Fitting a nanobody to rubrerythrin

The nanobody in this study covers a patch of rubrerythrin from Caldanaerobius made of two helical stretches and the tail of the chain. Acidic side chains dot this surface, alongside leucine, tyrosine and valine that offer nonpolar contact.

Target sequence: MTEYYDFISKVYYALIDEAKAIKSYNVLLKMAPEEDIEIIKSIIEDEEKHYRYFLSMYMSMTYQAPPMFEIEVHLADEYADALEDALNDELGAAKYYMQILLLAPNMYYKERIHSIIVDEQIHATKLEHVYVKED

Starting nanobody: QVQLVESGGALVQPGGSLRLSCAASGFTYSLPVLRWYRQAPGKEREWVAGMLLSSGVISYEDSVKGRFTISRDDARNTVYLQMNSLKPEDTAVYYCNVRDGKKYWGQGTQVTVSS

Structure prediction before any mutation:
């Protein structure tokens, strides 16, 4: 199996991961106190941008729409537990997306994926600040 | 099991300073959070400050910003709350709280600010 198919396979996983993140953050937004709403909304906007970037990469390389997928998310019952899970998910995504960056076939894709990784780390930092406040 | 021991409460004059300690150990989760709360007589317990022990991220309640500083000593597994420019309204029992999967509370230490 070539590096091309490995890259495409990982980009498809990233599409699913970003779709899950978008859905998860929209549920989290409904649990959030007023003071956290704008931060969570800004993260959702970034995750929607990331989805579009990965979708563009997939379609540009395969000349096809990605296979359909279904997303089901289940957040912890308490907001603080859901925040902890989201924080860990952001850090995990940053690590995984580094694997995609290393396989990227050109500098344009490498630069895009790098910007996504930076955003995931910024999200983790924002969530740390939210998480450390009153439980 | 998380273990918490807070100390350092005392009687101080307005404008004075005091440092509270919370010795905290036994964490098992990746994102332990240590928070200081206080409770004045007849009032609800209120959050004062917090620190994410994995990264050192800190946050303060607005009324204590600039006067209180949270810090830690890794060698002693202790988190401090340095309280400067103390006011009578800071009088309360101060509690150390840790979230490490679930919440753990100390017994409290009394701070009294009186002339």
């Amino acid at each position: 199996m070539t590096e091309y198919y490995d890259f495409i396979s990982k980009v498809y996983y990233a599409l699913i991961d970003e779709a899950k993140a978008i859905k998860s953050y929209n549920v989290l937004l409904k649990m959030a106190p007023e003071e956290d709403i704008e931060i969570i909304k800004s993260i959702i906007e970034d995750e929607e941008k990331h989805y579009r970037y990965f979708l563009s990469m997939y379609m540009s390389m395969t000349y096809q729409a990605p296979p359909m997928f279904e997303i089901e998310v289940h957040l912890a019952d308490e907001y603080a537990d859901a925040l902890e899970d989201a924080l860990n998910d952001e850090l995990g995504a940053a690590k995984y997306y580094m694997q995609i960056l290393l396989l990227a076939p050109n500098m344009y894709y490498k630069e895009r994926i790098h910007s996504i990784i930076v955003d995931e780390q910024i999200h983790a930092t924002k969530l740390e600040h939210v998480y450390v406040k009153e439980d | 099991q998380v273990q918490l021991v807070e100390s350092g409460g005392a009687l101080v004059q307005p404008g004075g300073s005091l440092r509270l300690s919370c010795a905290a150990s036994g964490f098992t989760y990746s994102l332990p959070v240590l928070r200081w709360y206080r409770q004045a007589p007849g009032k609800e317990r209120e959050w004062v400050a917090g620190m994410l022990l994995s990264s050192g991220v800190i946050s303060y309640e607005d009324s204590v910003k600039g006067r209180f500083t949270i810090s830690r000593d890794d060698a002693r597994n202790t988190v401090y709350l340095q309280m400067n420019s103390l006011k009578p309204e800071d009088t309360a029992v101060y509690y150390c709280n840790v979230r490490d999967g679930k919440k753990y509370w100390g017994q409290g230490t009394q701070v009294t600010v009186s002339s």

Residues are numbered sequentially along each chain, not by an antibody scheme. No experiment stands behind the structures or binding outcomes here; all are computed predictions.

At the start, the binder's CDR1 loop sets L31 against target L87 and V33 against target Y131 and V132, while binder R35 and framework W47 hold the tail. CDR2 gathers around target E128, and CDR3 supplies R99. Each trial alters the running best, initially this design.

Does the R99->Y variant bind more tightly than the running best? Prediction: no, far less tightly. Binder R99 forms salt bridges with target D81 and D135 and rests against Y131. Tyrosine offers a ring but no charge, which may explain why the variant finds no reliable placement.

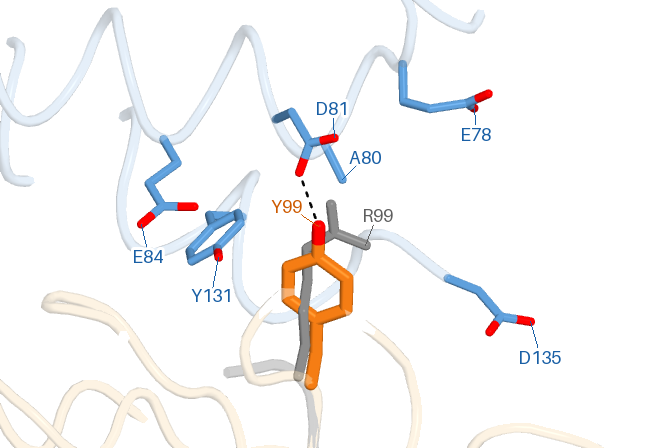
R99->Y near target D81, Y131 and D135, with the old side chain gray, the new one orange and target residues blue. Dashes in these pictures mark polar contacts in a single prediction; the text follows the consensus of the predictions, so the two can differ.

Is binding lost with S55->A + K103->N? Prediction: yes, it declines sharply. Alanine removes the CDR2 hydroxyl that hydrogen-bonds to target E128, and asparagine removes a CDR3 charge that grazes target D135. The resulting complex is too uncertain to show new contacts.

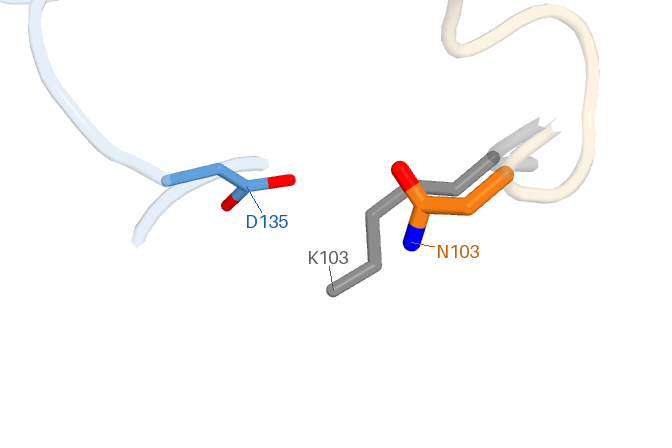
K103->N beside target D135, overlaid on the earlier design's pose.

How does R35->L + V57->T rate for affinity: positive, negative or null? Prediction: strongly negative, most likely. Binder R35 hydrogen-bonds to the target backbone at Y131, V132 and K133 and pairs with D135, and a leucine side chain can do neither. Threonine adds polarity where binder V57 meets target E128 and H129. No dependable structure emerges, and either substitution could be responsible.

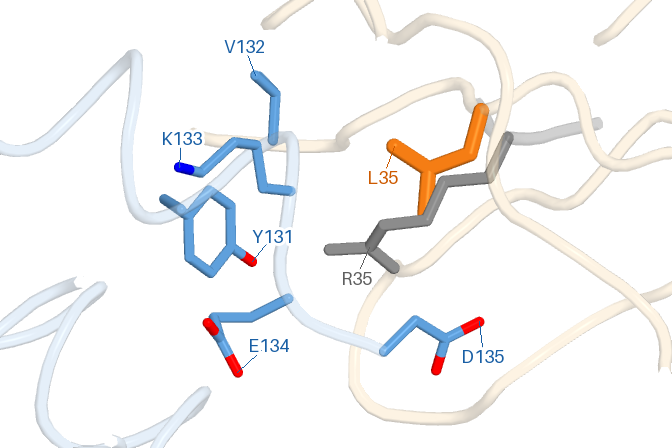
R35->L beside target residues Y131 through D135.

Does G50->M + S59->Q tighten binding? Prediction: no, it loosens it greatly. Both CDR2 positions only brush target V132, with S59 also near target K133. Longer side chains may crowd this spot, though the variant cannot be placed well enough to tell.

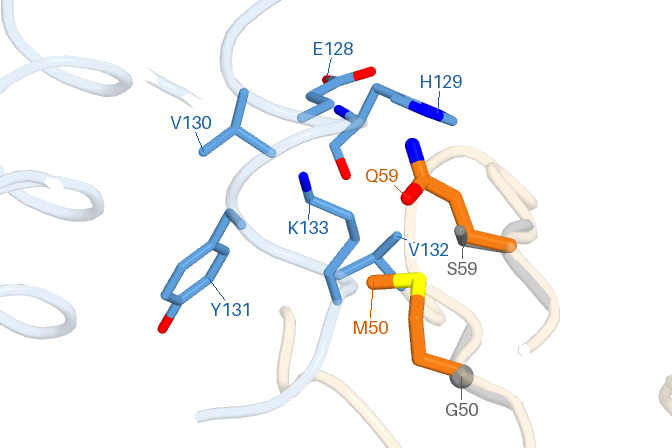
G50->M + S59->Q near target V132 and K133, overlaid on the earlier design's pose.

Does binding suffer with G50->L + I58->T? Prediction: yes, severely. Binder G50 again gains bulk near target V132, while its neighbor I58, which skims target H129 and V132, becomes smaller and more polar. No clear binding mode remains, and such light contacts do not explain the loss.

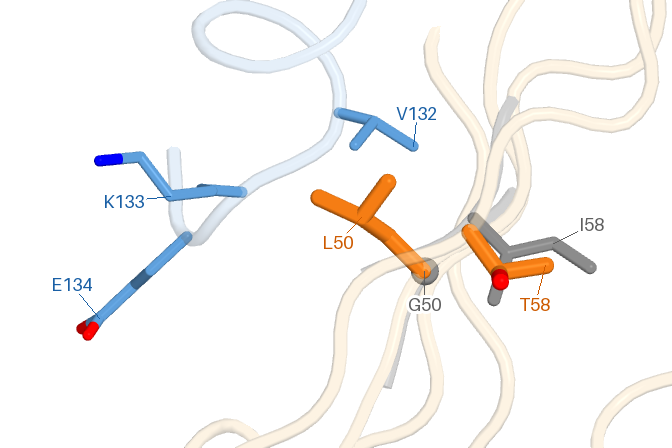
G50->L + I58->T near target V132, K133 and E134, overlaid on the earlier design's pose.

Is V57->I + R99->D positive, negative or null for affinity? Prediction: very negative, most likely. Isoleucine enlarges the side chain facing target E128 and H129, and aspartate puts a negative charge where arginine pairs with target D81 and D135. Repulsion is a plausible cause, but the substitutions come together and the variant's position is unresolved.

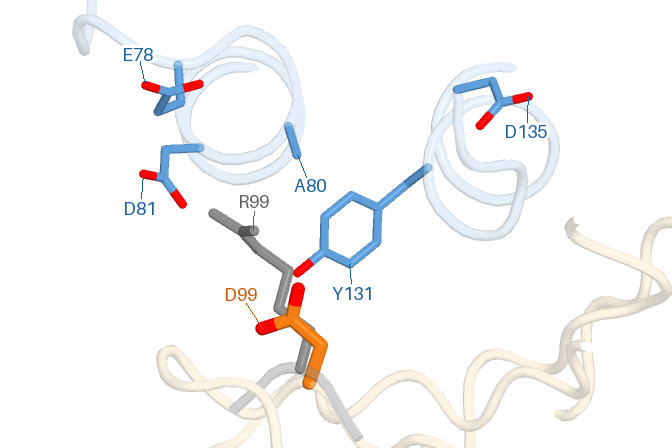
R99->D near target D81, Y131 and D135.

Does the M51->R + L52->V variant hold the target more tightly? Prediction: no, much less tightly. In CDR2, M51 hardly reaches target V132, whereas L52 lies against target E128 and Y131. The added charge or the shorter reach could be why no convincing complex forms.

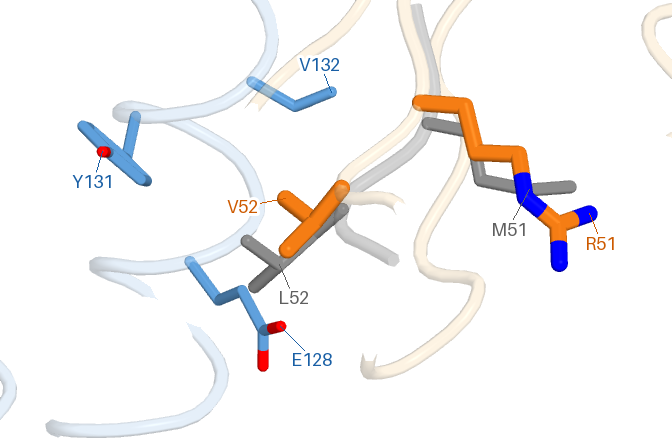
M51->R + L52->V near target E128, Y131 and V132.

Is binding lost with S55->A alone? Prediction: yes, it falls steeply. Removing just the hydroxyl that bonds to target E128 leaves the binder without a settled position. This suggests that the hydrogen bond matters, and the substitution could by itself account for the earlier loss with S55->A + K103->N.

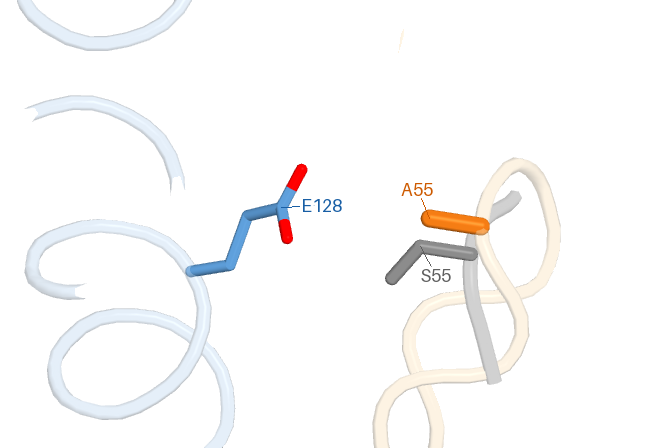
S55->A beside target E128.

How does L52->M rate for affinity? Prediction: negative, most likely, though milder than the preceding losses. Methionine stays hydrophobic but is unbranched and more flexible. Its contacts are uncertain, but the result hints that leucine's shape suits target E128 and Y131.

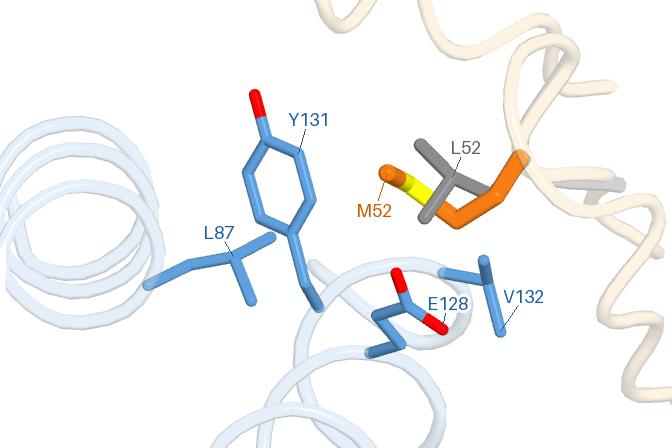
L52->M near target L87, E128, Y131 and V132.

Does L31->F + R99->K bind more tightly than the running best? Prediction: yes, far more tightly. Where leucine meets only target L87, the broader phenylalanine ring spreads across L87, N88, L91 and Y131. Binder K99 keeps the salt bridge to target D81, trades D135 for E84, leans on A80 and hydrogen-bonds to Y131. Wider packing and rearranged charge pairs may both help, and the two substitutions carry forward.

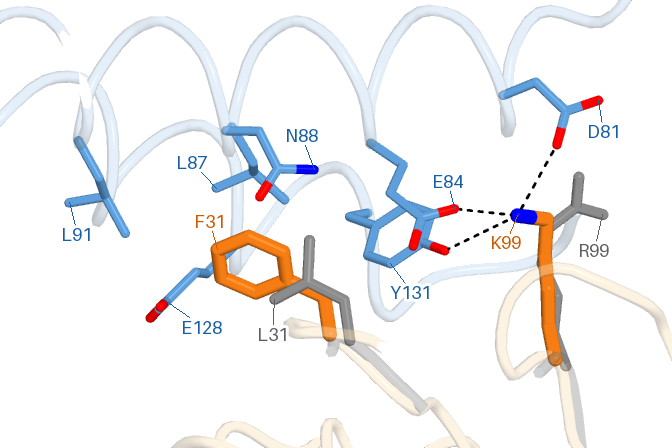
L31->F + R99->K among target D81, E84, L87, N88, L91 and Y131.

Does binding decline with S30->Y + V57->L? Prediction: yes, greatly. CDR1 position 30 only grazes target N88 before and after, and leucine touches the same target residues as valine: E128, H129 and V132. Binder F31 gains contact with target E84, but binder S55 loses its bond to E128, perhaps because leucine nudges CDR2.

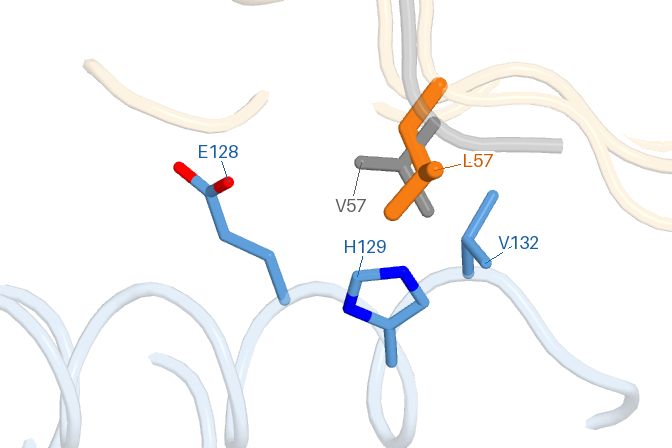
V57->L against target E128, H129 and V132.

Is S59->F positive, negative or null for affinity? Prediction: strongly negative, most likely. The ring presses on target K133, which serine scarcely reaches, and binder Y37 gains a hydrogen bond to target D135. However, binder W47 loses K133, while binder R35 shifts a backbone bond from K133 to E134 and stops packing against D135. The added bulk appears to disturb a better grip on the tail.

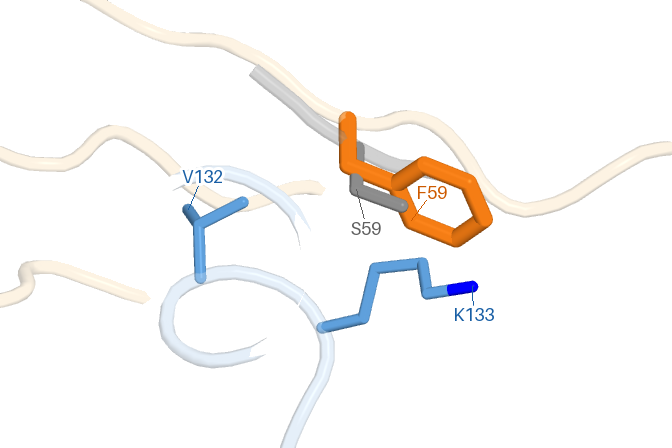
S59->F beside target V132 and K133.

Does G50->F + S55->R give tighter binding? Prediction: no, far weaker binding. Arginine could in principle pair with target E128, but it replaces serine's short hydrogen bond, while phenylalanine adds bulk near target V132. Without a trustworthy structure, crowding at either site remains a guess.

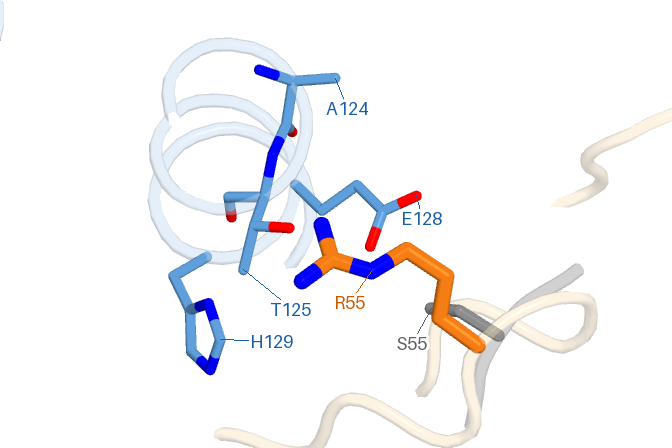
S55->R near target T125, E128 and H129, overlaid on the earlier design's pose.

Is binding lost with V57->L + K103->L? Prediction: yes, it drops a long way. In the running best, binder K103 forms a salt bridge with target D135, whereas leucine there makes no lasting contact. Binder L57 keeps valine's partners, yet the bond from S55 to target E128 disappears again, as does that from K99 to target Y131. Both substitutions may contribute.

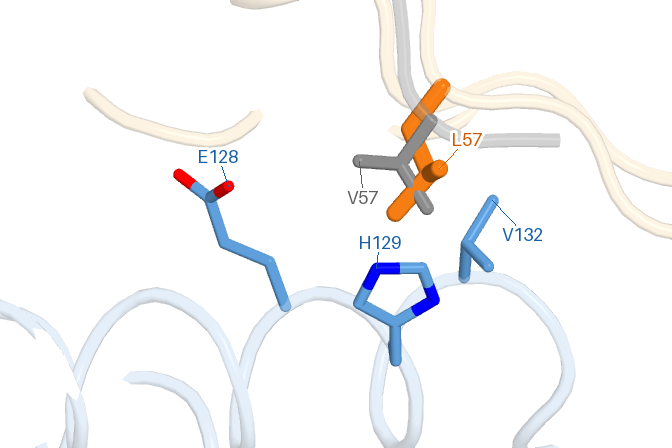
V57->L beside target E128, H129 and V132.

How does K103->R rate for affinity? Prediction: positive, most likely. Arginine keeps the salt bridge to target D135 and adds one to E78, although binder K99 loses its hydrogen bond to target Y131. The longer side chain, with its broad charged tip, seems better able to span these acids. It joins the running best.

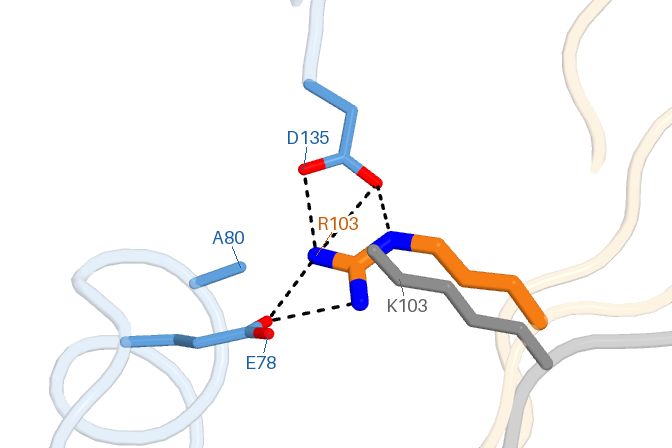
K103->R near target E78, A80 and D135.

Does the K99->S variant bind more tightly? Prediction: no, much less tightly. Serine is short and neutral, so it cannot replace lysine's salt bridges to target D81 and E84, and the binder has no assured placement. Like the tyrosine and aspartate trials, this points to a need for positive charge here.

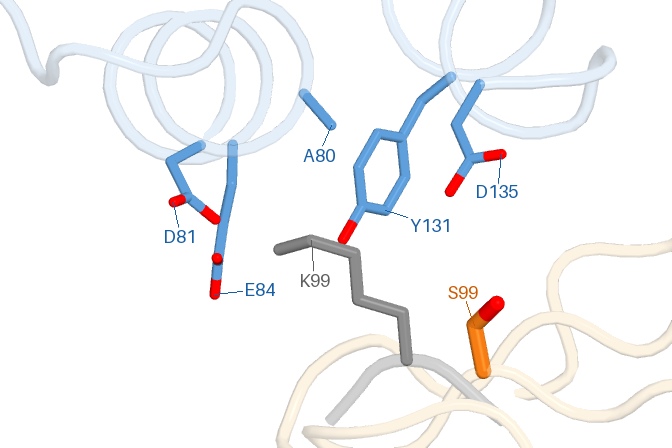
K99->S near target A80, D81 and E84.

Does binding suffer with Y29->G + S30->N? Prediction: no, it improves. Binder Y29 only skims target E84, and glycine gives that up. Asparagine turns serine's glancing contact into a hydrogen bond with target N88 and packing against L91. Elsewhere, binder F31 shifts from target Y131 to E128, R103 lets go of target E78, and binder D100 approaches the like-charged target E84. The asparagine contacts may outweigh the costs, though glycine's flexibility could also help. Both substitutions are kept.

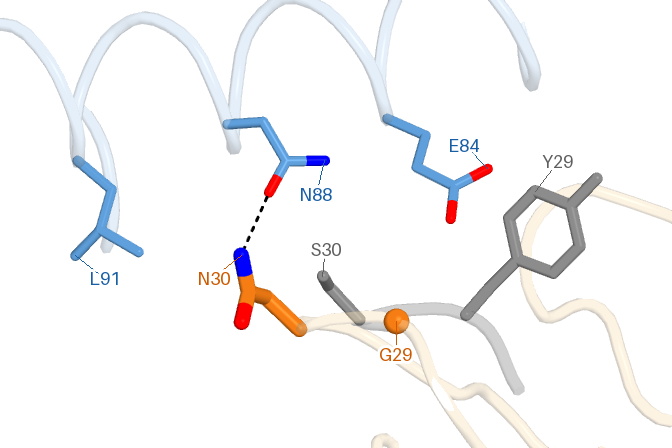
Y29->G + S30->N near target E84, N88 and L91.

Is F31->Y positive, negative or null for affinity? Prediction: negative, most likely. The ring keeps target L87 but exchanges N88 and E128 for E84 and Y131. Binder R103 regains target E78, while N30 loses target L91 and K99 loses its bridge to target E84. Accommodating the hydroxyl seems to unsettle neighboring contacts, so phenylalanine stays.

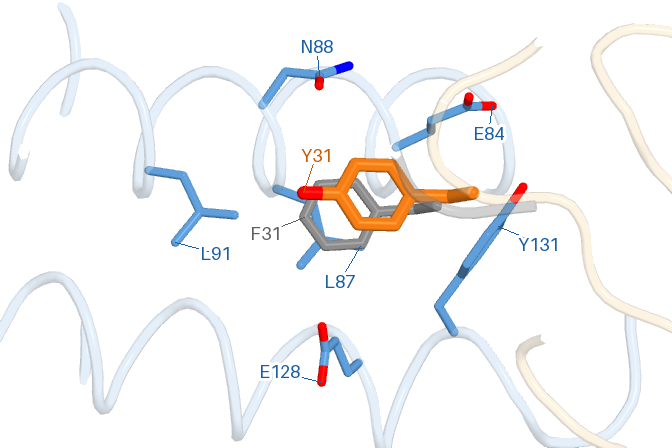
F31->Y among target E84, L87, N88, E128 and Y131.

The best design overall carries Y29->G + S30->N + L31->F + R99->K + K103->R. It has a confidently modelled interface and is predicted to bind far better than the start.

Final nanobody: QVQLVESGGALVQPGGSLRLSCAASGFTGNFPVLRWYRQAPGKEREWVAGMLLSSGVISYEDSVKGRFTISRDDARNTVYLQMNSLKPEDTAVYYCNVKDGKRYWGQGTQVTVSS

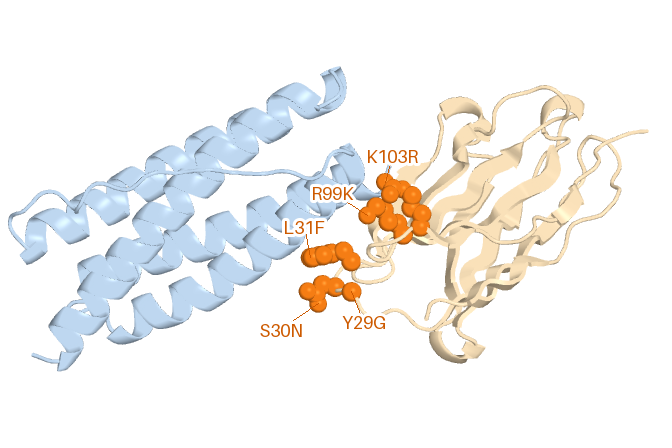
The final complex, with the target pale blue, the binder pale orange and side chains that differ from the start as orange spheres.

For this target, the predictions favor positive charge facing the acids: binder K99 at target D81 and E84, R103 at D81 and D135, and R35 at D135 and the nearby backbone. Along the helices, they favor phenylalanine at binder position 31 over target L87 and asparagine at 30 bonding to target N88, though each arrives with a partner substitution. Binder S55 supplies a small hydrogen-bonding group for target E128, with leucine preferred at 52, and binder V33, W47 and V57 complete the packing.

The predictions argue against neutral or acidic residues at binder position 99, removing the hydroxyl at 55, adding one to the ring at 31, and placing phenylalanine at 59. Enlarging G50 or replacing V57 also looks risky, although both are tested only in pairs. An added contact is expected to help most when it leaves the existing grip on target E128 and the tail intact.